Target, urease subunit beta: MSSGFNAYITQPGEIVMNEGRATVTVSVANTGDRAIQVGSHYHFFEANAALEFDREAAYGRHLAIPSGLAIRFEPGDTREVELVDFGGARVLYGFSNLVDGPLDDEEIREQAMRRLEDFLKNSNSEDNVAQQRITPHEE

Starting nanobody, numbered sequentially along its chain, as is the target: QVQLVESGGGLVRTGGSLRLSCAASGSISSSNVYKWYRQAPGLQREWIATIFFTGKVFYASSVEGRFTGSRENEETVYLYLNNLEPEDTAVYYCEVIVFSGNASYWGQGTQVTVSS

Predicted complex (target, then binder):
């Protein structure tokens, strides 16, 4: 039970108001060499940096799939997915820690976009922590 | 508005080689992926290669080992067609997906004809 839930679903056969539930379609590519799985309730904006997609369009959204399911992105895969706005109180903490606050706060969103830049840059750098690169056993 | 133009098609004998080019007119975001397809008369369009902005390339099994994709920059990619067979005869199309805004652009295609 979320604190932001609308208590009035007034008529059978009518859909819950979906202003915050409109879907957006984004193309997603896995540019990495390992499969990546993203669950239904993960904040898609913060998904693994090896996934390439319109991150701005993904802000405040998660996969529009049944709760508890996931989509697996294979290396080299490019596919379309539908995203839907988070409901409820719209306050997120955790994931990749790009937001940690109210989604709809303009300053939080601007901070998240700046953190996103670092997030994507650091994932492309193999030396973000003391350069712990291990030489492969063989080429 | 972005326009893609494929070029480099032509008539070649079995065993021959061609280089196809796909060039975007205008500036596009570096966050993109190019895909090559081909379509023979009366058949469905077939995906053959995907070229990521990182330069990594994935191939359909039907062309693996014979075709090579490469990326010059955000606006230009190539497809090298080697050891061509009559079955490779098709119109070759280029698509670019620009992830920002989820936009897709297609070229008009370039004809490749492989004679026996």
């Amino acid at each position: 039970m979320s604190s932001g839930f609308n208590a009035y679903i007034t008529q059978p056969g009518e859909i819950v108001m979906n202003e915050g539930r409109a879907t957006v379609t984004v193309s997603v590519a896995n540019t990495g060499d390992r499969a990546i799985q993203v669950g239904s309730h993960y904040h898609f904006f913060e998904a693994n940096a090896a996934l390439e997609f319109d991150r701005e369009a993904a802000y405040g959204r998660h996969l529009a799939i049944p709760s508890g399911l996931a989509i697996r992105f294979e290396p080299g895969d490019t596919r379309e997915v539908e995203l839907v706005d988070f409901g409820g109180a719209r306050v997120l903490y955790g994931f990749s820690n790009l937001v940690d606050g109210p989604l709809d706060d303009e300053e939080i969103r601007e901070q998240a976009m700046r953190r996103l830049e670092d997030f994507l840059k650091n994932s492309n750098s193999e030396d973000n922590v003391a350069q712990q690169r291990i030489t492969p056993h063989e080429e | 508005q972005v326009q893609l133009v494929e070029s480099g098609g032509g008539l070649v004998r079995t065993g021959g080689s061609l280089r196809l080019s796909c060039a975007a007119s205008g500036s596009i975001s570096s966050s993109n992926v190019y895909k090559w397809y081909r379509q023979a008369p009366g058949l469905q369009r077939e995906w053959i290669a995907t070229i990521f902005f990182t330069g990594k390339v994935f191939y359909a099994s039907s062309v693996e080992g014979r075709f090579t994709g490469s990326r010059e920059n955000e606006e230009t990619v190539y497809l090298y067609l080697n050891n061509l067979e009559p079955e490779d005869t098709a119109v070759y199309y280029c698509e670019v997906i620009v992830f920002s805004g989820n936009a897709s652009y297609w070229g008009q295609g370039t004809q490749v004809t492989v004679s026996s």

None of these binders has been made or assayed; all structures and binding effects are predictions.

## Candidate 1

Q: Do the binder replacements F52Y, F58M and I97F leave affinity intact?

A: No, predicted affinity drops sharply. In the parent, here the starting nanobody, CDR2 residue F52 rests against target A29, T31 and G76, while F58 covers target P75 and G76. I97 in CDR3 only grazes the target. An added hydroxyl, a lost ring or extra bulk could each spoil the fit, but the candidate has no reliable pose to show which. The parent stays.

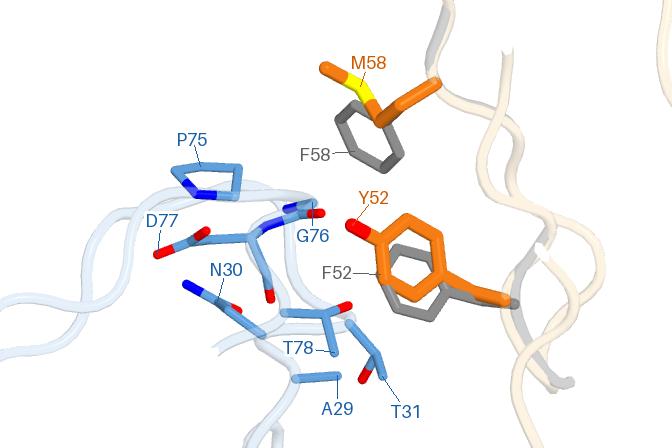
F52Y and F58M are overlaid on the parent's pose near target A29, T31, P75 and G76, with old side chains gray, new ones orange and target residues blue. Throughout, dashed lines are the polar contacts of just the one model drawn; a bond that most other predictions lack is treated as absent in the text.

## Candidate 2

Q: After F53S, T54N and N102S, does the binder bind more or less avidly?

A: More avidly, the prediction suggests. Binder F53 lies against target T31 and E52, whereas its successor S53 hydrogen-bonds to E52, and a hydroxyl plausibly suits that carboxylate better than a ring. N54 brushes target T31, where T54 has no steady contact. In CDR3, S102 keeps the contact with target V26 and the bond to the S27 backbone, but gives up bonds to the T25 backbone and S27 side chain. No replacement can be credited alone, and all three enter the new parent.

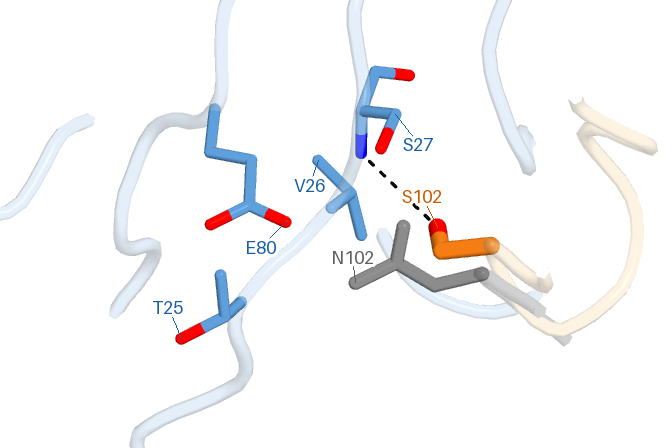
N102S is shown beside target T25, V26 and S27.

## Candidate 3

Q: Is the variant with F52L, F99R and S100R a stronger binder?

A: No, it is predicted to be far weaker. The parent's F99, in CDR3, spans target S27, A29, E52 and F53, and its F52 covers a patch around target T31. Removing both rings while adding two positive charges may cost too much packing, though no dependable complex emerges to confirm this. The parent is kept.

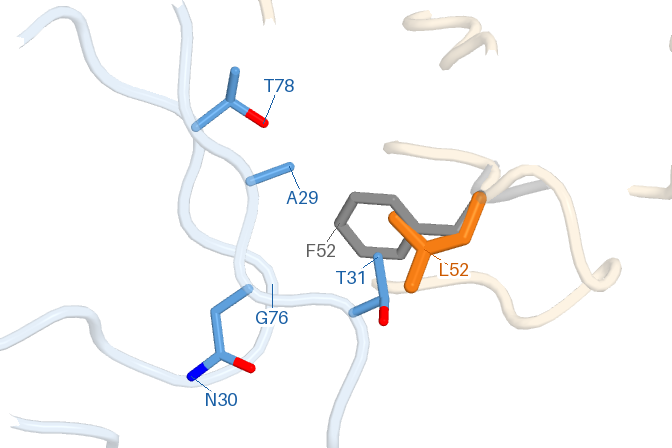
F52L is overlaid on the parent's pose near target A29, N30, T31 and G76.

## Candidate 4

Q: Do S31R, K56Q and F58L favour or disfavour binding?

A: They strongly disfavour predicted binding. In the parent, CDR1 residue S31 hydrogen-bonds to target E52, K56 bonds to the target T31 backbone, and F58 sits against target P75 and G76. Aromatic rings stack well on proline, so leucine may be a poor substitute, but the candidate's placement is too uncertain to tell. Nothing carries forward.

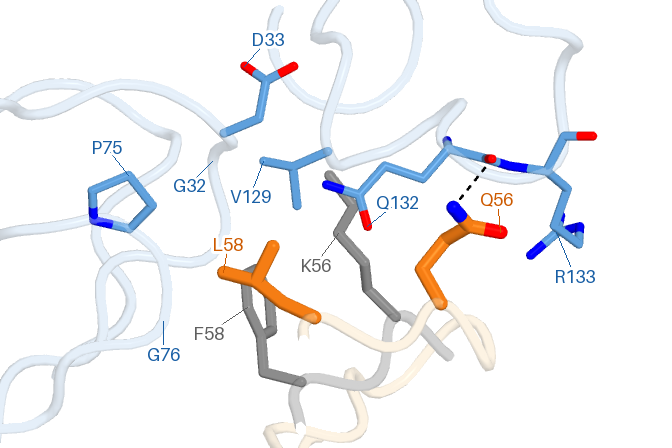
K56Q and F58L are shown with target G32, D33, P75 and G76.

## Candidate 5

Q: What binding outcome is expected from S31F, N54T and S102Q, relative to the parent?

A: Binding is likely much impaired. Phenylalanine cannot reproduce the hydrogen bond from binder S31 to target E52, and glutamine may be too long for the place S102 occupies beside target V26 and S27. N54T merely restores the starting residue. Without a trustworthy pose these explanations remain inferences, and the parent stands.

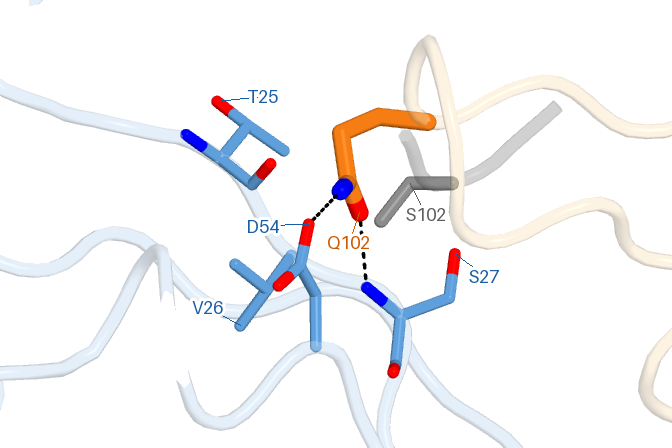
S102Q is shown with target T25, V26, S27 and D54.

## Candidate 6

Q: Does affinity survive F52L, I97T and F99Y?

A: No, computed affinity falls steeply. Binder I97 hardly reaches the target, so the more extensive contacts of F52 and F99 are the likelier concern. Tyrosine keeps the ring at position 99 but adds a hydroxyl that may be hard to accommodate among target S27, A29, E52 and F53. No clear binding mode is found, and the parent remains.

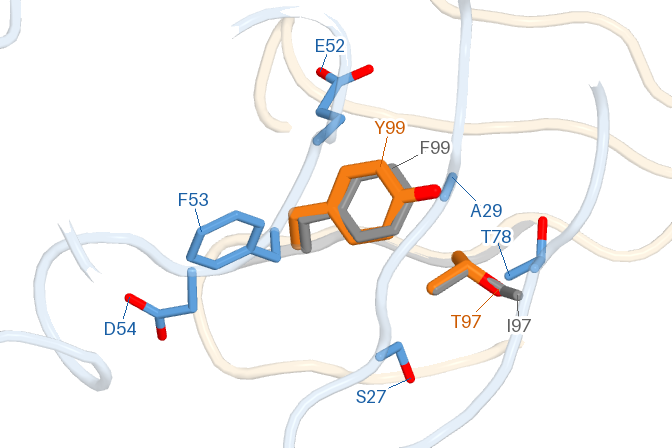
F99Y and I97T are overlaid on the parent's pose near target S27, A29, E52, F53 and T78.

## Candidate 7

Q: Do F52Y, N54K and F99T make a stronger binder?

A: No, the modelled binder is much weaker. Threonine is probably too small to bridge the target's S27–A29 strand and E52–F53 loop as binder F99 does. The new hydroxyl at binder position 52 and charge at 54 may also matter, since the candidate cannot be placed reliably enough to rule them out. The parent is unchanged.

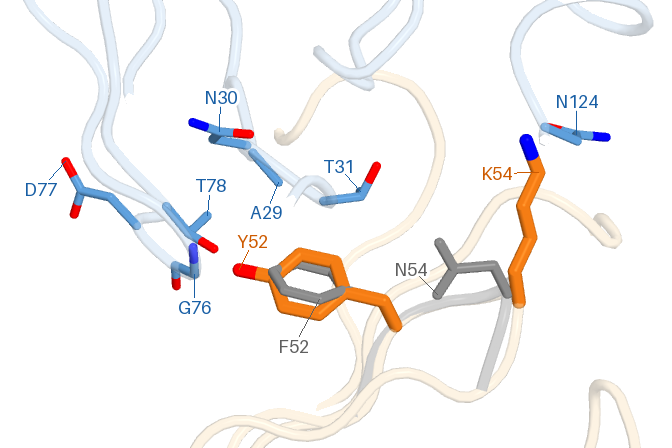
F52Y and N54K are overlaid on the parent's pose near target A29, N30, T31 and G76.

## Candidate 8

Q: With F52L, F58V and S102A, is the target bound more or less avidly?

A: Far less avidly, according to the prediction. Two CDR2 rings that meet the target around G76 shrink at once, and alanine removes the hydroxyl of binder S102, the residue that bonds to the target S27 backbone. The combined loss could explain why no convincing complex forms. These replacements are dropped.

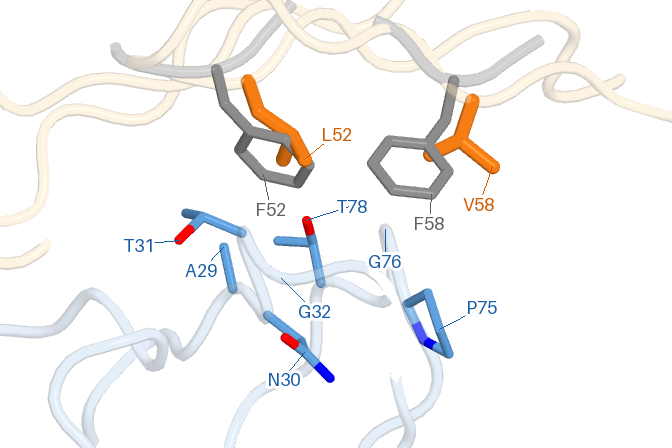
F52L and F58V are shown with target A29, T31, P75 and G76.

## Candidate 9

Q: Is binding favoured or disfavoured by S31R, V33A and G101R?

A: Predicted binding is favoured. Where binder S31 offers a hydrogen bond, R31 lies along target E52, forms a salt bridge with it and bonds to the target F53 backbone. Binder position 33 has no steady contact before or after, and R101 loses the backbone bond from G101 to target D54. The pose shifts: binder F52 takes over packing against target T78 from K35, and S53 loses its bond to target E52.

The charge pairing may outweigh these losses, though its effect is not isolated. The result also suggests that S31R alone does not account for candidate 4. This candidate becomes the parent.

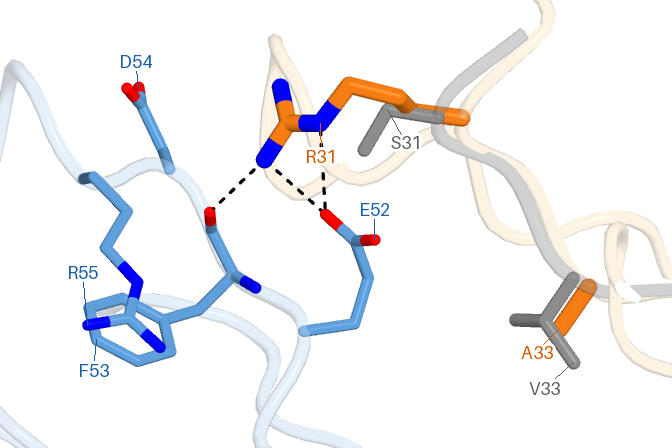
S31R and V33A are shown with target E52, F53, D54 and R55.

## Candidate 10

Q: How is binding expected to compare with the parent's after K35I, F52D and S100A?

A: It is likely to be far poorer. Isoleucine cannot make the hydrogen bond from binder K35 to target T78. Aspartate would bury a charge against target A29, T31, G76 and T78, none of which can neutralize it. Binder S100 only skims target D54 and probably matters less. The pose is unresolved, and the parent stays.

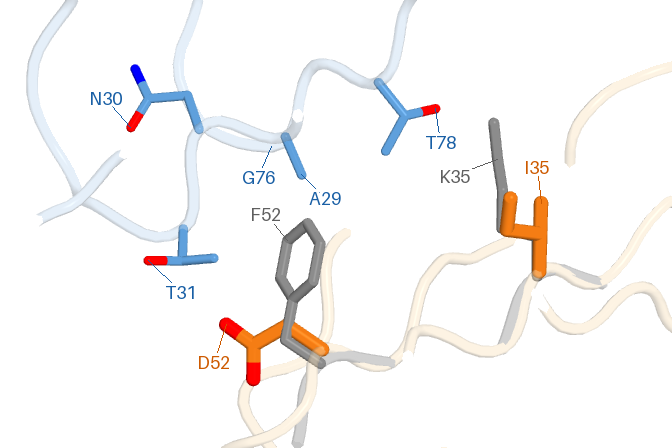
F52D and K35I are overlaid on the parent's pose near target A29, T31, G76 and T78.

## Candidate 11

Q: Is affinity preserved after F52R, F99Y and S102G?

A: No, a large loss is predicted. Arginine brings a charge to the neutral patch under binder F52, tyrosine adds polarity at the well-packed position 99, and glycine removes the side chain beside target V26. Any of these could contribute, and there is no credible pose to separate them. The parent is retained.

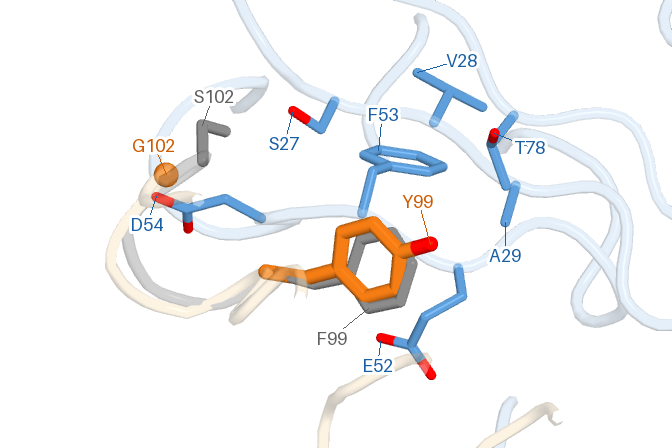
F99Y and S102G are overlaid on the parent's pose near target S27, V28, A29, E52 and F53.

## Candidate 12

Q: Does the variant carrying F52Y, F58L and S102R bind more strongly?

A: No, its computed binding is much weaker. As in candidate 1, tyrosine at binder position 52 accompanies loss of the ring over target P75 and G76. Arginine may also crowd target V26 and S27, where serine fits. The bound geometry is uncertain, and nothing is carried forward.

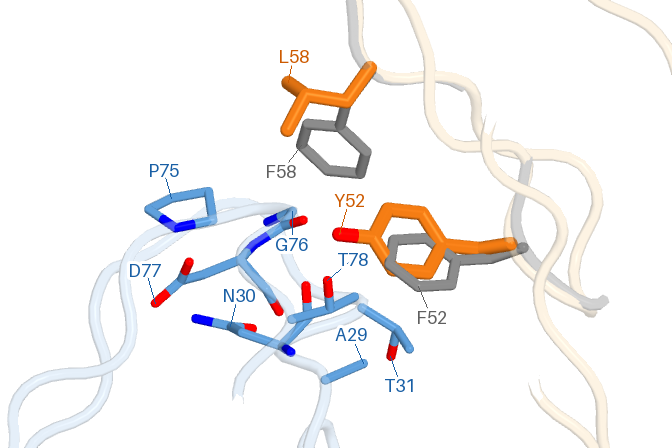
F52Y and F58L are overlaid on the parent's pose near target A29, T31, P75 and G76.

## Candidate 13

Q: After K35N, F52L and F99Y, is binding more or less avid?

A: Much less avid, it seems from the prediction. Asparagine may be too short to reach target T78 as binder K35 does. F99Y again appears in a candidate with no settled pose, hinting that the site around target A29 and F53 prefers a plain ring, although F99Y never comes alone. The parent holds.

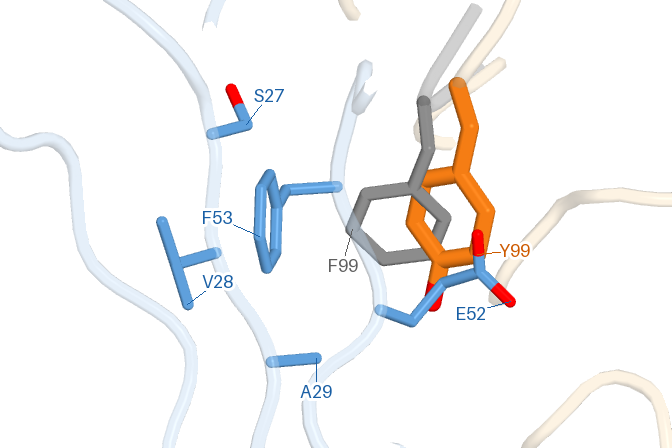
F99Y is overlaid on the parent's pose among target S27, V28, A29, E52 and F53.

## Candidate 14

Q: Do R31K, K56Q and F99R work for or against binding?

A: They work heavily against it in the model. Lysine keeps the charge facing target E52 but has fewer hydrogen-bonding options than arginine. Glutamine cannot form the salt bridge that binder K56 now makes with target D33, and F99R removes a broadly packed ring. No firm pose is available to apportion the loss, and the parent remains.

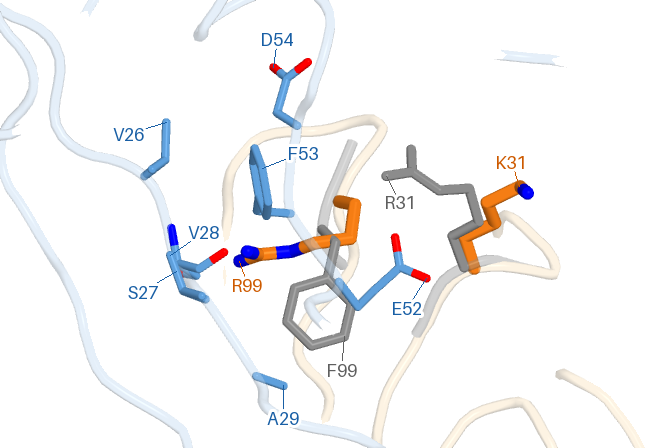
F99R and R31K are overlaid on the parent's pose near target S27, A29, E52 and F53.

## Candidate 15

Q: What is the expected effect of R31S, Y34F and F52L relative to the parent?

A: Binding is likely improved. Binder S31 returns to a simple hydrogen bond with target E52, position 34 makes no steady contact either way, and L52 packs only against target T31, giving up A29, G76 and T78. Those local changes do not explain the gain. However, the pose shifts so that binder S53 regains its bond to target E52 and F99 also reaches target V28, which may compensate.

Every earlier candidate with F52L also replaces F58 or F99, so leucine may be acceptable when both rings remain. All three replacements are kept.

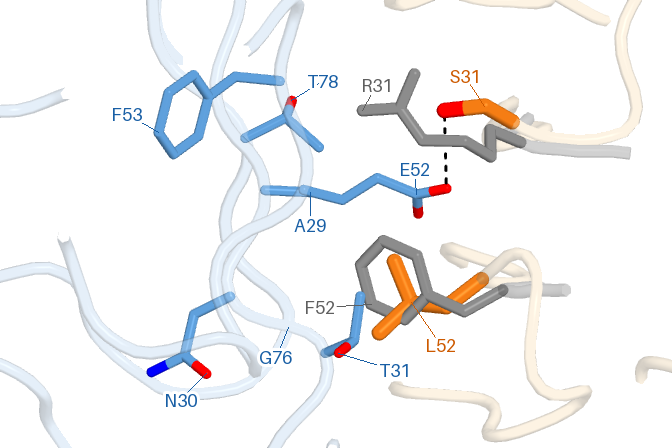
F52L and R31S are shown with target A29, T31, E52, F53 and G76.

Candidate 15 is the best design overall, with far better predicted binding than the start. It carries V33A, Y34F, F52L, F53S, T54N, G101R and N102S.

Final sequence: QVQLVESGGGLVRTGGSLRLSCAASGSISSSNAFKWYRQAPGLQREWIATILSNGKVFYASSVEGRFTGSRENEETVYLYLNNLEPEDTAVYYCEVIVFSRSASYWGQGTQVTVSS

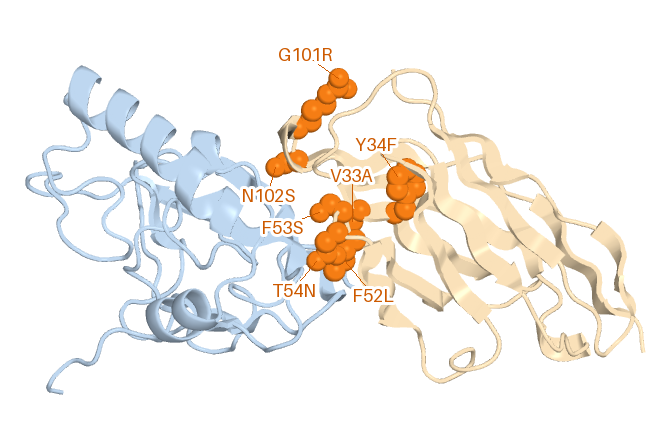
The final complex is shown with the target pale blue, the binder pale orange and side chains that differ from the start as orange spheres.

For this target, the predictions favour two phenylalanines on the binder: F99 across target S27, V28, A29, E52 and F53, and F58 against target P75 and G76. Every candidate replacing either fares much worse, though always with other changes present. Nonpolar L52 and I97 add packing against target T31 and T78, respectively.

Around these, the predictions favour hydrogen-bonding side chains. Binder S31 and S53 engage target E52, with arginine also workable at 31. Binder N54 and K56 bond to the target T31 backbone, K35 to target T78, and the small S102 to the target S27 backbone.

As far as grouped replacements can show, the things to avoid are losing either ring or either lysine, tyrosine at binder position 52 or 99, a charge at 52, phenylalanine at 31, and a long side chain or one unable to hydrogen-bond at 102.